# Nanobody mutations against a MIP18 family-like protein

The target is a MIP18 family-like domain-containing protein from Rhodothermales.

Target sequence: MATLHAQIADLLRRVNDPELGINIVDLGLIYGLDYDDGDVTVTMSMTTPACPLSHHIKKSMREVLTPIGGIDRVHVDIVWNPAWSPAMMHPDVRPDRFRAPHA

Starting nanobody, numbered sequentially along the chain: QVQLVESGGGLVQAGDSLRLACAASGITGPLLLMGWFRQAPGKEREYIARITGFEDFKYYADSVKGRYTISRDNAKNTAYLQMNSLKPEDTANYYCAALVRQRVGGGTETETYWGQGTQVTVSS

The two are predicted to dock like this:
């Protein structure tokens, strides 16, 4: 049986950034995940400070996580420091335009 | 009461390796992210590596990419920075930082804590 932490991580991979079409886990947007007595808190940043995208992503996160047994509430804590950058993306999904040129 | 203590600095020669450790204590909430900065004399502080507490996602500055490796031991609340192929340009004071969520009153606050630094000197 997968741990709750692993189940949450897997489900969060279903949530995409709508501009980039890449899931929020592989984008490196998730800074931390903690669970306390039915409360899940996801600490994350965003690719830009645009408010409408944050609402979409938060809604999607709640939709994928709420069906898991043992989760009563999902809290999303958006932080801006440290700032996200393309270098935080999983190497396999980072677009070529964000890769450093060969030395 | 969160305290970060760096260790492992010293004087080495170009081409040598060195391993820094940053131990966090007094943690009352989740330790979300740990990172390393460096500051050479007369220069601004440079963010060189960080690792999340979520699936160990890693960031490296271009200046150290391929030479430095960050890791963490969650059971010990400790981050490590393995530094290989050191150059005189890597000479700096190395600081660790941690992003911690703490419970305060009726809510939570996410705060960054800093260590005191450890000196790395690379001679030619």
């Amino acid at each position: 049986m997968a741990t709750l932490h692993a189940q949450i991580a897997d489900l969060l991979r279903r949530v995409n950034d709508p501009e980039l079409g890449i899931n929020i886990v592989d984008l490196g947007l998730i800074y931390g995940l903690d669970y306390d007595d039915g409360d899940v808190t996801v600490t994350m940043s965003m690719t830009t400070p645009a408010c409408p995208l944050s609402h979409h992503i938060k809604k999607s996160m709640r939709e994928v996580l709420t069906p898991i047994g043992g989760i009563d509430r999902v809290h999303v804590d958006i932080v801006w420091n440290p700032a996200w950058s393309p270098a935080m993306m999983h190497p396999d999904v980072r677009p070529d335009r964000f890769r450093a040129p060969h030395a | 009461q969160v305290q970060l203590v760096e260790s492992g600095g010293g004087l080495v020669q170009a081409g040598d390796s060195l391993r820094l450790a940053c131990a966090a204590s007094g943690i009352t909430g989740p330790l979300l992210l740990m990172g390393w900065f460096r500051q050479a004399p007369g220069k601004e502080r440079e963010y060189i590596a960080r690792i999340t507490g979520f699936e160990d996602f890693k960031y490296y500055a271009d200046s150290v990419k391929g030479r430095y490796t960050i890791s963490r031991d969650n059971a010990k609340n400790t981050a490590y920075l393995q530094m290989n192929s050191l150059k005189p340009e890597d000479t700096a004071n190395y600081y660790c930082a941690a992003l911690v969520r703490q419970r305060v009153g009726g809510g939570t606050e996410t705060e960054t804590y800093w260590g005191q630094g450890t000196q790395v000197t690379v001679s030619s």

All structures here are predictions, and every binding outcome is computed from their interfaces rather than measured.

## 1. What does L99D do in CDR3?

L99D underperforms the starting design in silico. It trades a hydrophobic side chain for a short, negatively charged one, but neither version docks convincingly, so no contacts explain the difference. The start remains the running best.

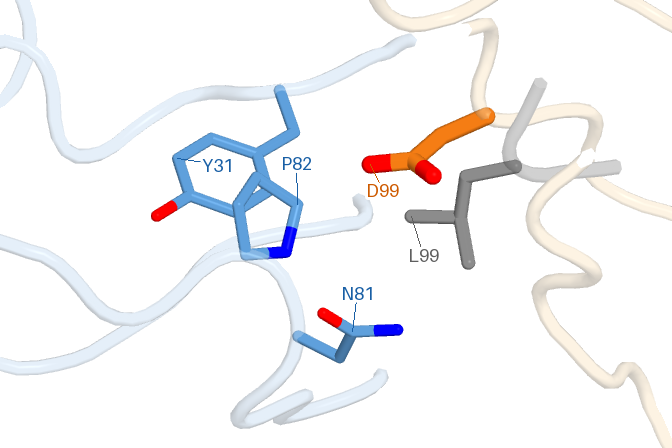
L99D beside target Tyr31, Asn81 and Pro82, with the old side chain gray, the new one orange and the target's residues blue. Here and below, any dashes link polar atoms that lie close in one sampled model; some don't hold up in repeat predictions, and the text doesn't count them.

## 2. How does L99Y fare at the same position?

With L99Y, predicted affinity increases sharply. The nanobody now takes up a defined position, with Tyr99 lying against Asn81 and Pro82 in a target loop. A broad ring with a polar tip plausibly suits this partly polar surface better than leucine or aspartate. This design becomes the running best.

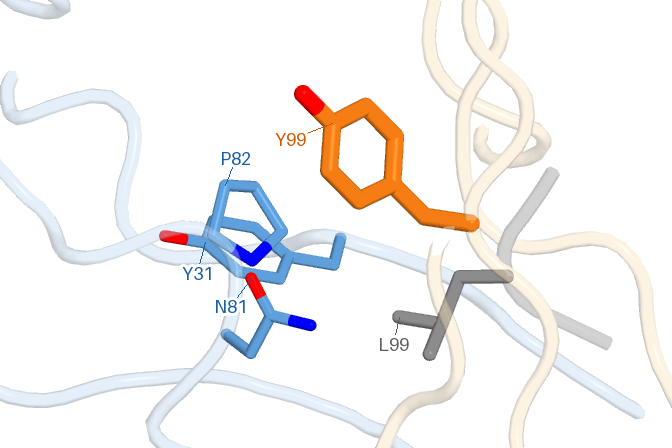
L99Y near target Tyr31, Asn81 and Pro82.

## 3. What happens when L33F, R103L and E109F are combined?

The three mutations are predicted to weaken binding greatly. In the running best, CDR1 Leu33 rests against target Tyr31 and Pro82. In CDR3, Arg103 forms a salt bridge with target Asp77, and Glu109 grazes target Val79. The variant has no reliable docking. Losing the charge pair or crowding position 33 could contribute, but the effects cannot be separated.

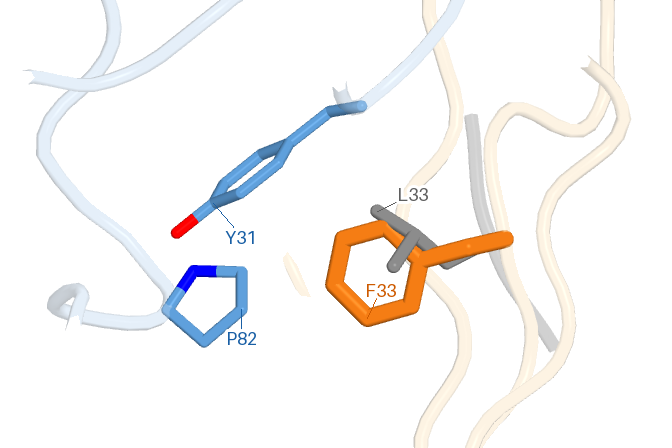
L33F with target Tyr31 and Pro82.

## 4. What about L33Y, F57I and Y99N together?

This combination is a poorer predicted binder than the running best. Tyr33 keeps leucine's contacts with target Tyr31 and Pro82, but CDR2 Ile57 loses phenylalanine's contact with target Val25. Asn99 replaces the ring's packing with a hydrogen bond to the backbone of target Asn81.

Framework residues Phe37 and Tyr47 gain contacts, the first with target Pro82 and the second with target Ala87 and Met88. Meanwhile, binder Leu32 leaves target Tyr31, binder Arg101 stops packing against target Thr43, and the Arg103 salt bridge breaks. The gains apparently do not cover the losses.

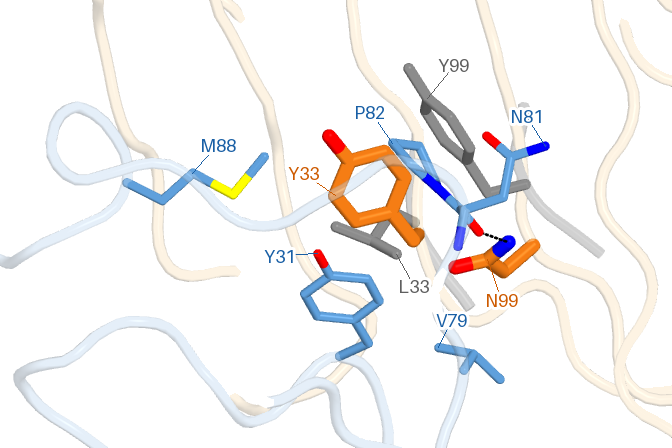
L33Y and Y99N among target Tyr31, Val79, Asn81, Pro82 and Met88.

## 5. How does CDR1 respond to L32H?

L32H is predicted to diminish binding severely. Binder Leu32 sits against Tyr31 and Thr43 on the target's strands, whereas the histidine variant finds no dependable placement. In this setting, the more polar ring may be a poor substitute for leucine's hydrophobic contact.

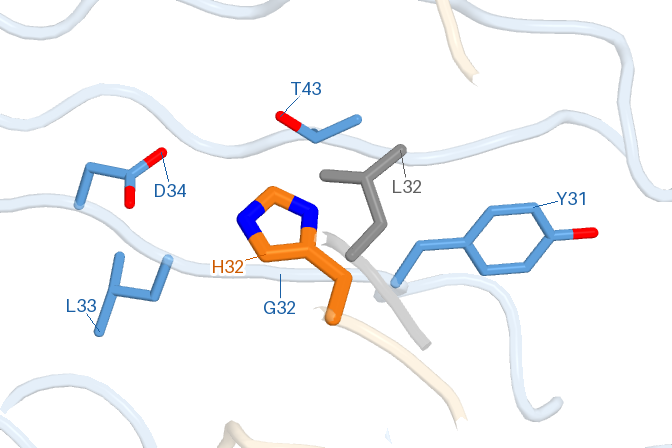
L32H beside target Tyr31, Gly32, Leu33, Asp34 and Thr43.

## 6. What is the effect of T112Q in CDR3?

Predicted affinity decreases steeply with T112Q. Binder Thr112 hydrogen-bonds to target Asn81. Glutamine can also form hydrogen bonds, but it is longer and more flexible, and this variant's docking is uncertain. The extra reach may not suit this particular arrangement of the loops.

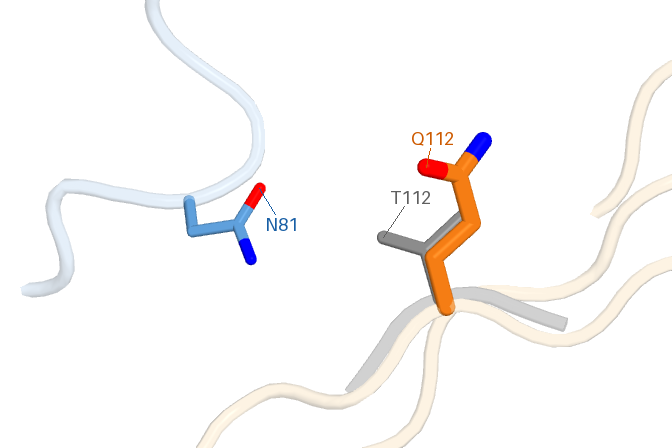
T112Q and target Asn81.

## 7. What does L33Y do alone?

Alone, L33Y underperforms the running best by a wide margin in silico. Binder Leu33 touches target Tyr31 and Pro82, and with tyrosine there the complex is no longer well defined. Bulk may be a problem, yet Tyr33 keeps both contacts in design 4, so its fit seems to depend on the other residues present.

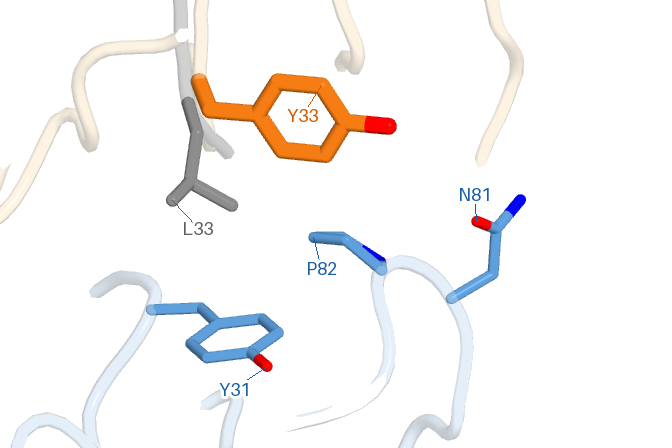
L33Y near target Tyr31, Asn81 and Pro82.

## 8. How does Y99F compare?

Y99F, which removes only a hydroxyl, is predicted to weaken binding. Phe99 still meets target Asn81 and Pro82. Elsewhere, binder Arg50 gains a hydrogen bond to the backbone of target Ala83, while the backbone of binder Thr110 loses one to target Asn81. The hydroxyl may help seat CDR3, although the contacts show no direct role for it.

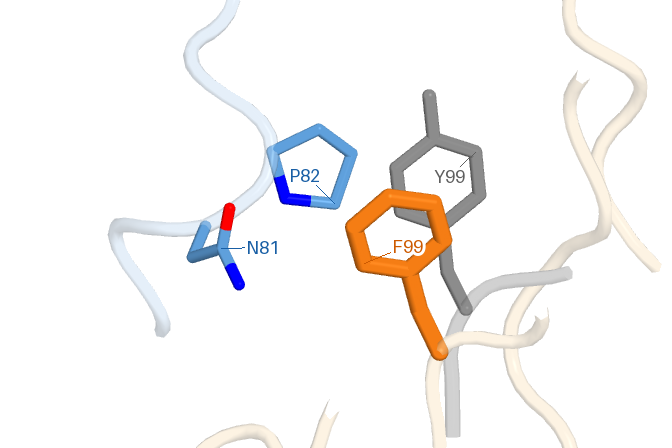
Y99F with target Asn81 and Pro82.

## 9. What follows from L32M?

L32M yields a much poorer predicted binder. Methionine is hydrophobic too, but the variant has no credible binding position to reproduce leucine's contacts with target Tyr31 and Thr43. Since histidine behaves similarly on this background, side-chain shape probably matters here as well as hydrophobicity.

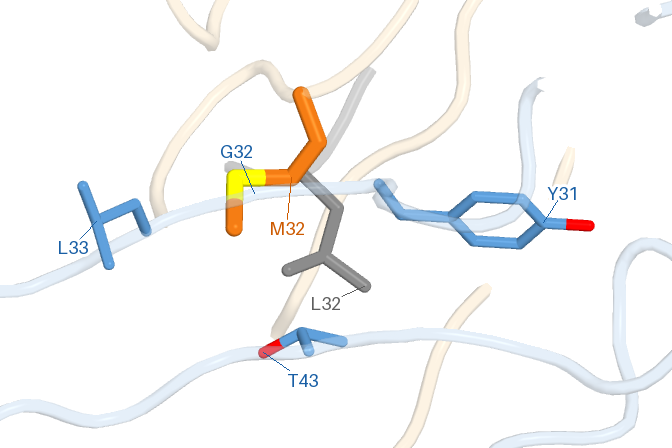
L32M beside target Tyr31, Gly32, Leu33 and Thr43.

## 10. What does Y59A do in CDR2?

Y59A is predicted to strengthen binding. Binder Tyr59 touches target Gly28 and Met88, and alanine keeps only the Met88 contact. Nearby, binder Phe57 gains contacts with target Asp26 and Gly28, suggesting that removing one ring lets another settle closer. The running best now carries L99Y and Y59A.

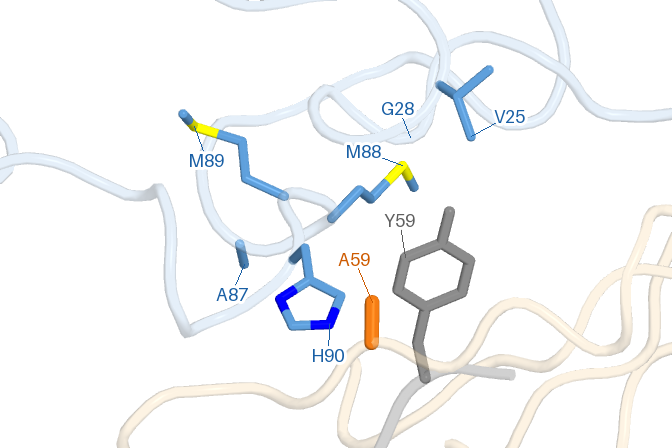
Y59A near target Val25, Gly28, Ala87, Met88, Met89 and His90.

## 11. How does L32H behave with Ala59 in place?

On this background, L32H makes predicted affinity decrease markedly. The nanobody does remain docked: His32 touches target Tyr31 and Thr43 as leucine does, and binder Phe54 gains a contact with target His5. These contacts do not explain the drop, though burying a polar ring without a hydrogen bond could be costly.

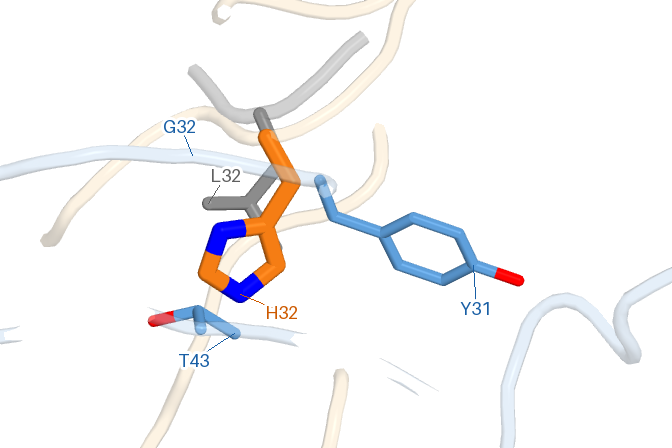
L32H with target Tyr31, Gly32 and Thr43.

## 12. What comes of T52Y, R103Y and T108Q?

In silico, this trio substantially underperforms the running best. Before the change, CDR2 Thr52 lies against target Tyr31, while CDR3 Arg103 and Thr108 engage target Asp77 through a salt bridge and a hydrogen bond, respectively. Afterward, no trustworthy complex emerges. Crowding beside Tyr31 and disturbing the partners of Asp77 are both plausible causes.

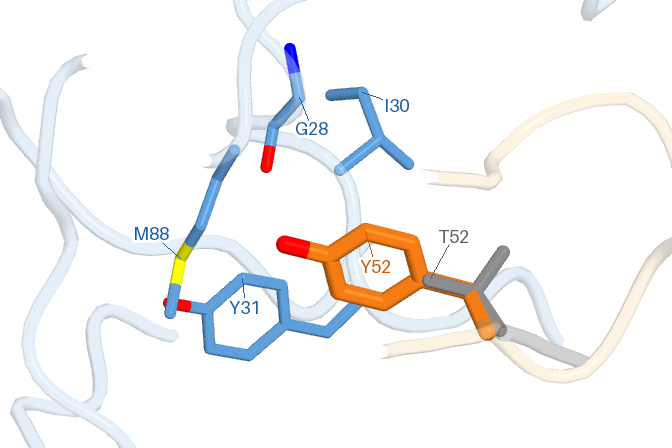
T52Y, with the variant laid onto the earlier design's pose, beside target Gly28, Ile30, Tyr31 and Met88.

## 13. What does P30S change in CDR1?

P30S is predicted to diminish binding considerably. Binder Pro30 only brushes target Asp34, yet the serine variant cannot be placed with confidence. Proline restricts the backbone, so its value may lie in shaping CDR1 more than in its own contact.

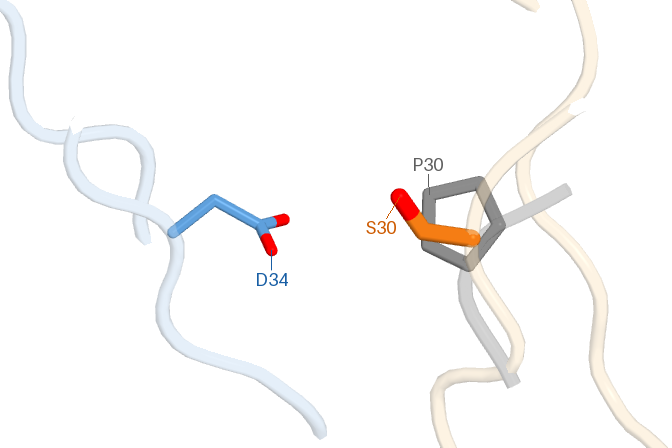
P30S and target Asp34.

## 14. How does R101F play out in CDR3?

The R101F design is a far poorer predicted binder. Binder Arg101 forms a salt bridge with target Asp34 and both touches and hydrogen-bonds to target Thr43. Phenylalanine contacts target Tyr31, Thr43 and Val79 but can make neither polar interaction. Binder Leu32 also shifts from target Tyr31 to Gly32, and binder Lys65 approaches the like-charged target Arg99. Added hydrophobic packing seems a poor exchange for charge pairing here.

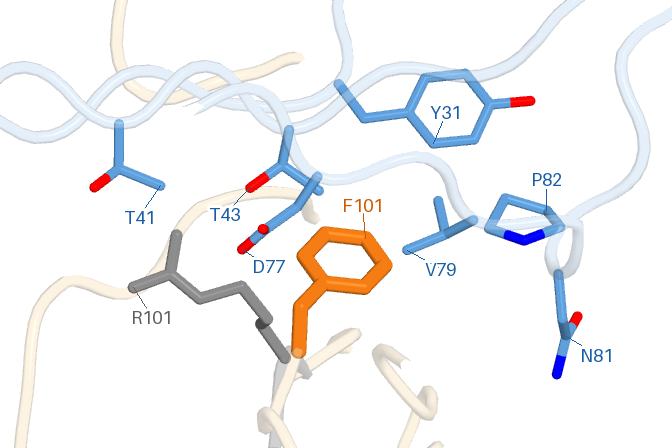
R101F among target Tyr31, Thr41, Thr43, Asp77, Val79, Asn81 and Pro82.

## 15. What is the result of F57L in CDR2?

F57L leaves predicted affinity essentially unchanged. Binder Phe57 touches target Asp26, Gly28 and His90, while leucine keeps only Gly28. The other contacts therefore appear dispensable. The running best retains Phe57.

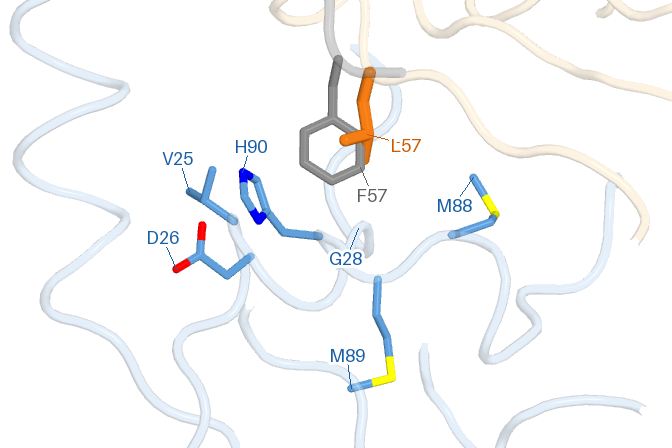
F57L near target Val25, Asp26, Gly28, Met88, Met89 and His90.

## 16. What do L32H, V100I and T112Q do as a set?

Together they are predicted to boost binding. Binder His32 gives up leucine's contact with target Tyr31, lies against target Gly32, Leu33 and Thr43, and hydrogen-bonds to Thr43. Gln112 keeps a hydrogen bond to target Asn81 and adds one to its backbone. CDR3 position 100 has no persistent target contact as either valine or isoleucine.

The framework also engages: Phe37 meets target Asn81 and Pro82, and Tyr47 meets Pro82. Contacts are lost between binder Leu33 and target Pro82, binder Arg50 and target Met88, and binder Phe57 and target Asp26.

L32H and T112Q each underperform in silico when made singly, so the combination may shift the nanobody enough to satisfy both polar side chains. No single mutation can be credited, and all three join the running best.

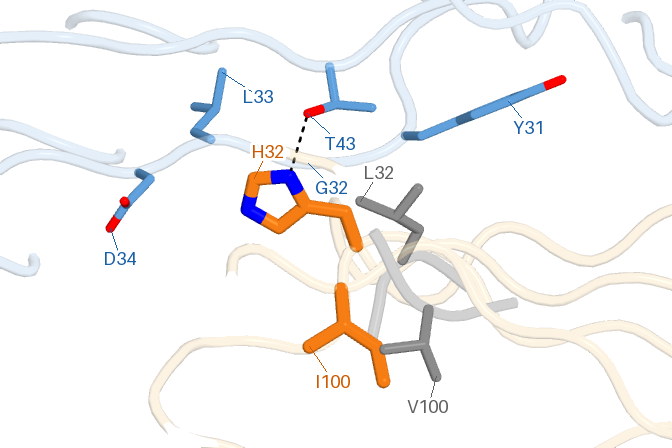
L32H and V100I, with target Tyr31, Gly32, Leu33, Asp34 and Thr43.

## 17. What happens with P30R, F54V and T110R?

These mutations are predicted to weaken binding drastically. In the running best, CDR1 Pro30 touches target Asp34, and CDR3 Thr110 hydrogen-bonds to target Thr43 and Asp77. CDR2 Phe54 nestles among target Ala9, Val25, Ile30, Tyr31 and Leu33, its backbone bonded to that of Tyr31. The variant lacks a convincing docked structure. Valine probably underfills the hydrophobic patch, and the arginines may be too long despite the nearby aspartates, but no cause is isolated.

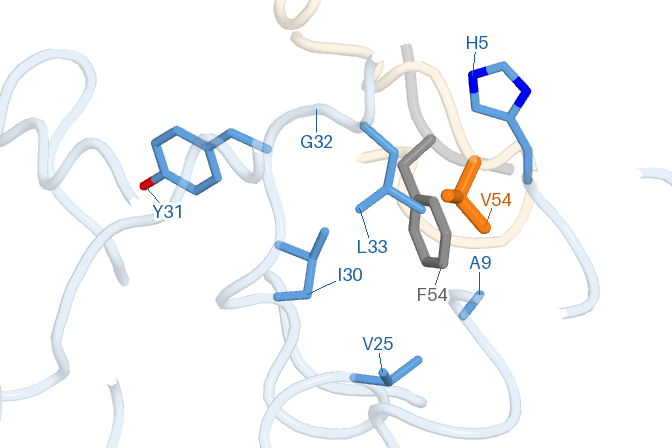
F54V among target His5, Ala9, Val25, Ile30, Tyr31, Gly32 and Leu33.

## Which design is best overall?

Design 16 is the best, carrying L32H, Y59A, L99Y, V100I and T112Q. It far outperforms the start in silico and has a confidently modelled interface.

Final sequence: QVQLVESGGGLVQAGDSLRLACAASGITGPLHLMGWFRQAPGKEREYIARITGFEDFKAYADSVKGRYTISRDNAKNTAYLQMNSLKPEDTANYYCAAYIRQRVGGGTETEQYWGQGTQVTVSS

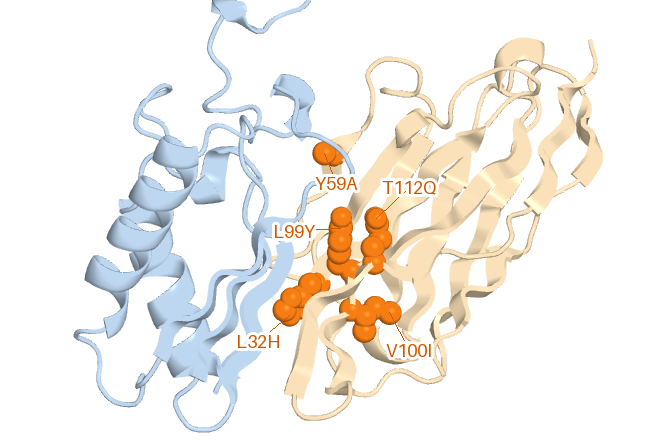
The final complex, with the target pale blue, the binder pale orange and side chains that differ from the start as orange spheres.

## What does this target want from a binder?

The predictions favor an aromatic side chain against the target's Val79–Pro82 stretch, with tyrosine the best residue tried at binder position 99. Framework Phe37 and Tyr47 cover target Pro82, and Gln112 hydrogen-bonds to target Asn81.

On the target's strands, the models favor positive charge and hydrogen bonding. Binder Arg101 pairs with target Asp34 and Asp77, while binder Thr110 bonds to target Thr43 and Asp77. Binder Glu55 adds a salt bridge to target Arg13.

Around target Tyr31, binder Phe54 fills a hydrophobic patch, and the backbones of binder Gly53 and Phe54 bond to the target's backbone, although Phe54 is never tested alone. The predictions also favor proline at binder position 30, leucine at 33 and a small residue at 59, while 57 accepts phenylalanine or leucine.

They disfavor replacing Arg101 with a hydrophobic ring, loosening CDR1 at Pro30, or introducing His32 or Gln112 singly. Those two polar residues are favored only in the combination with Ile100, where both find hydrogen-bond partners.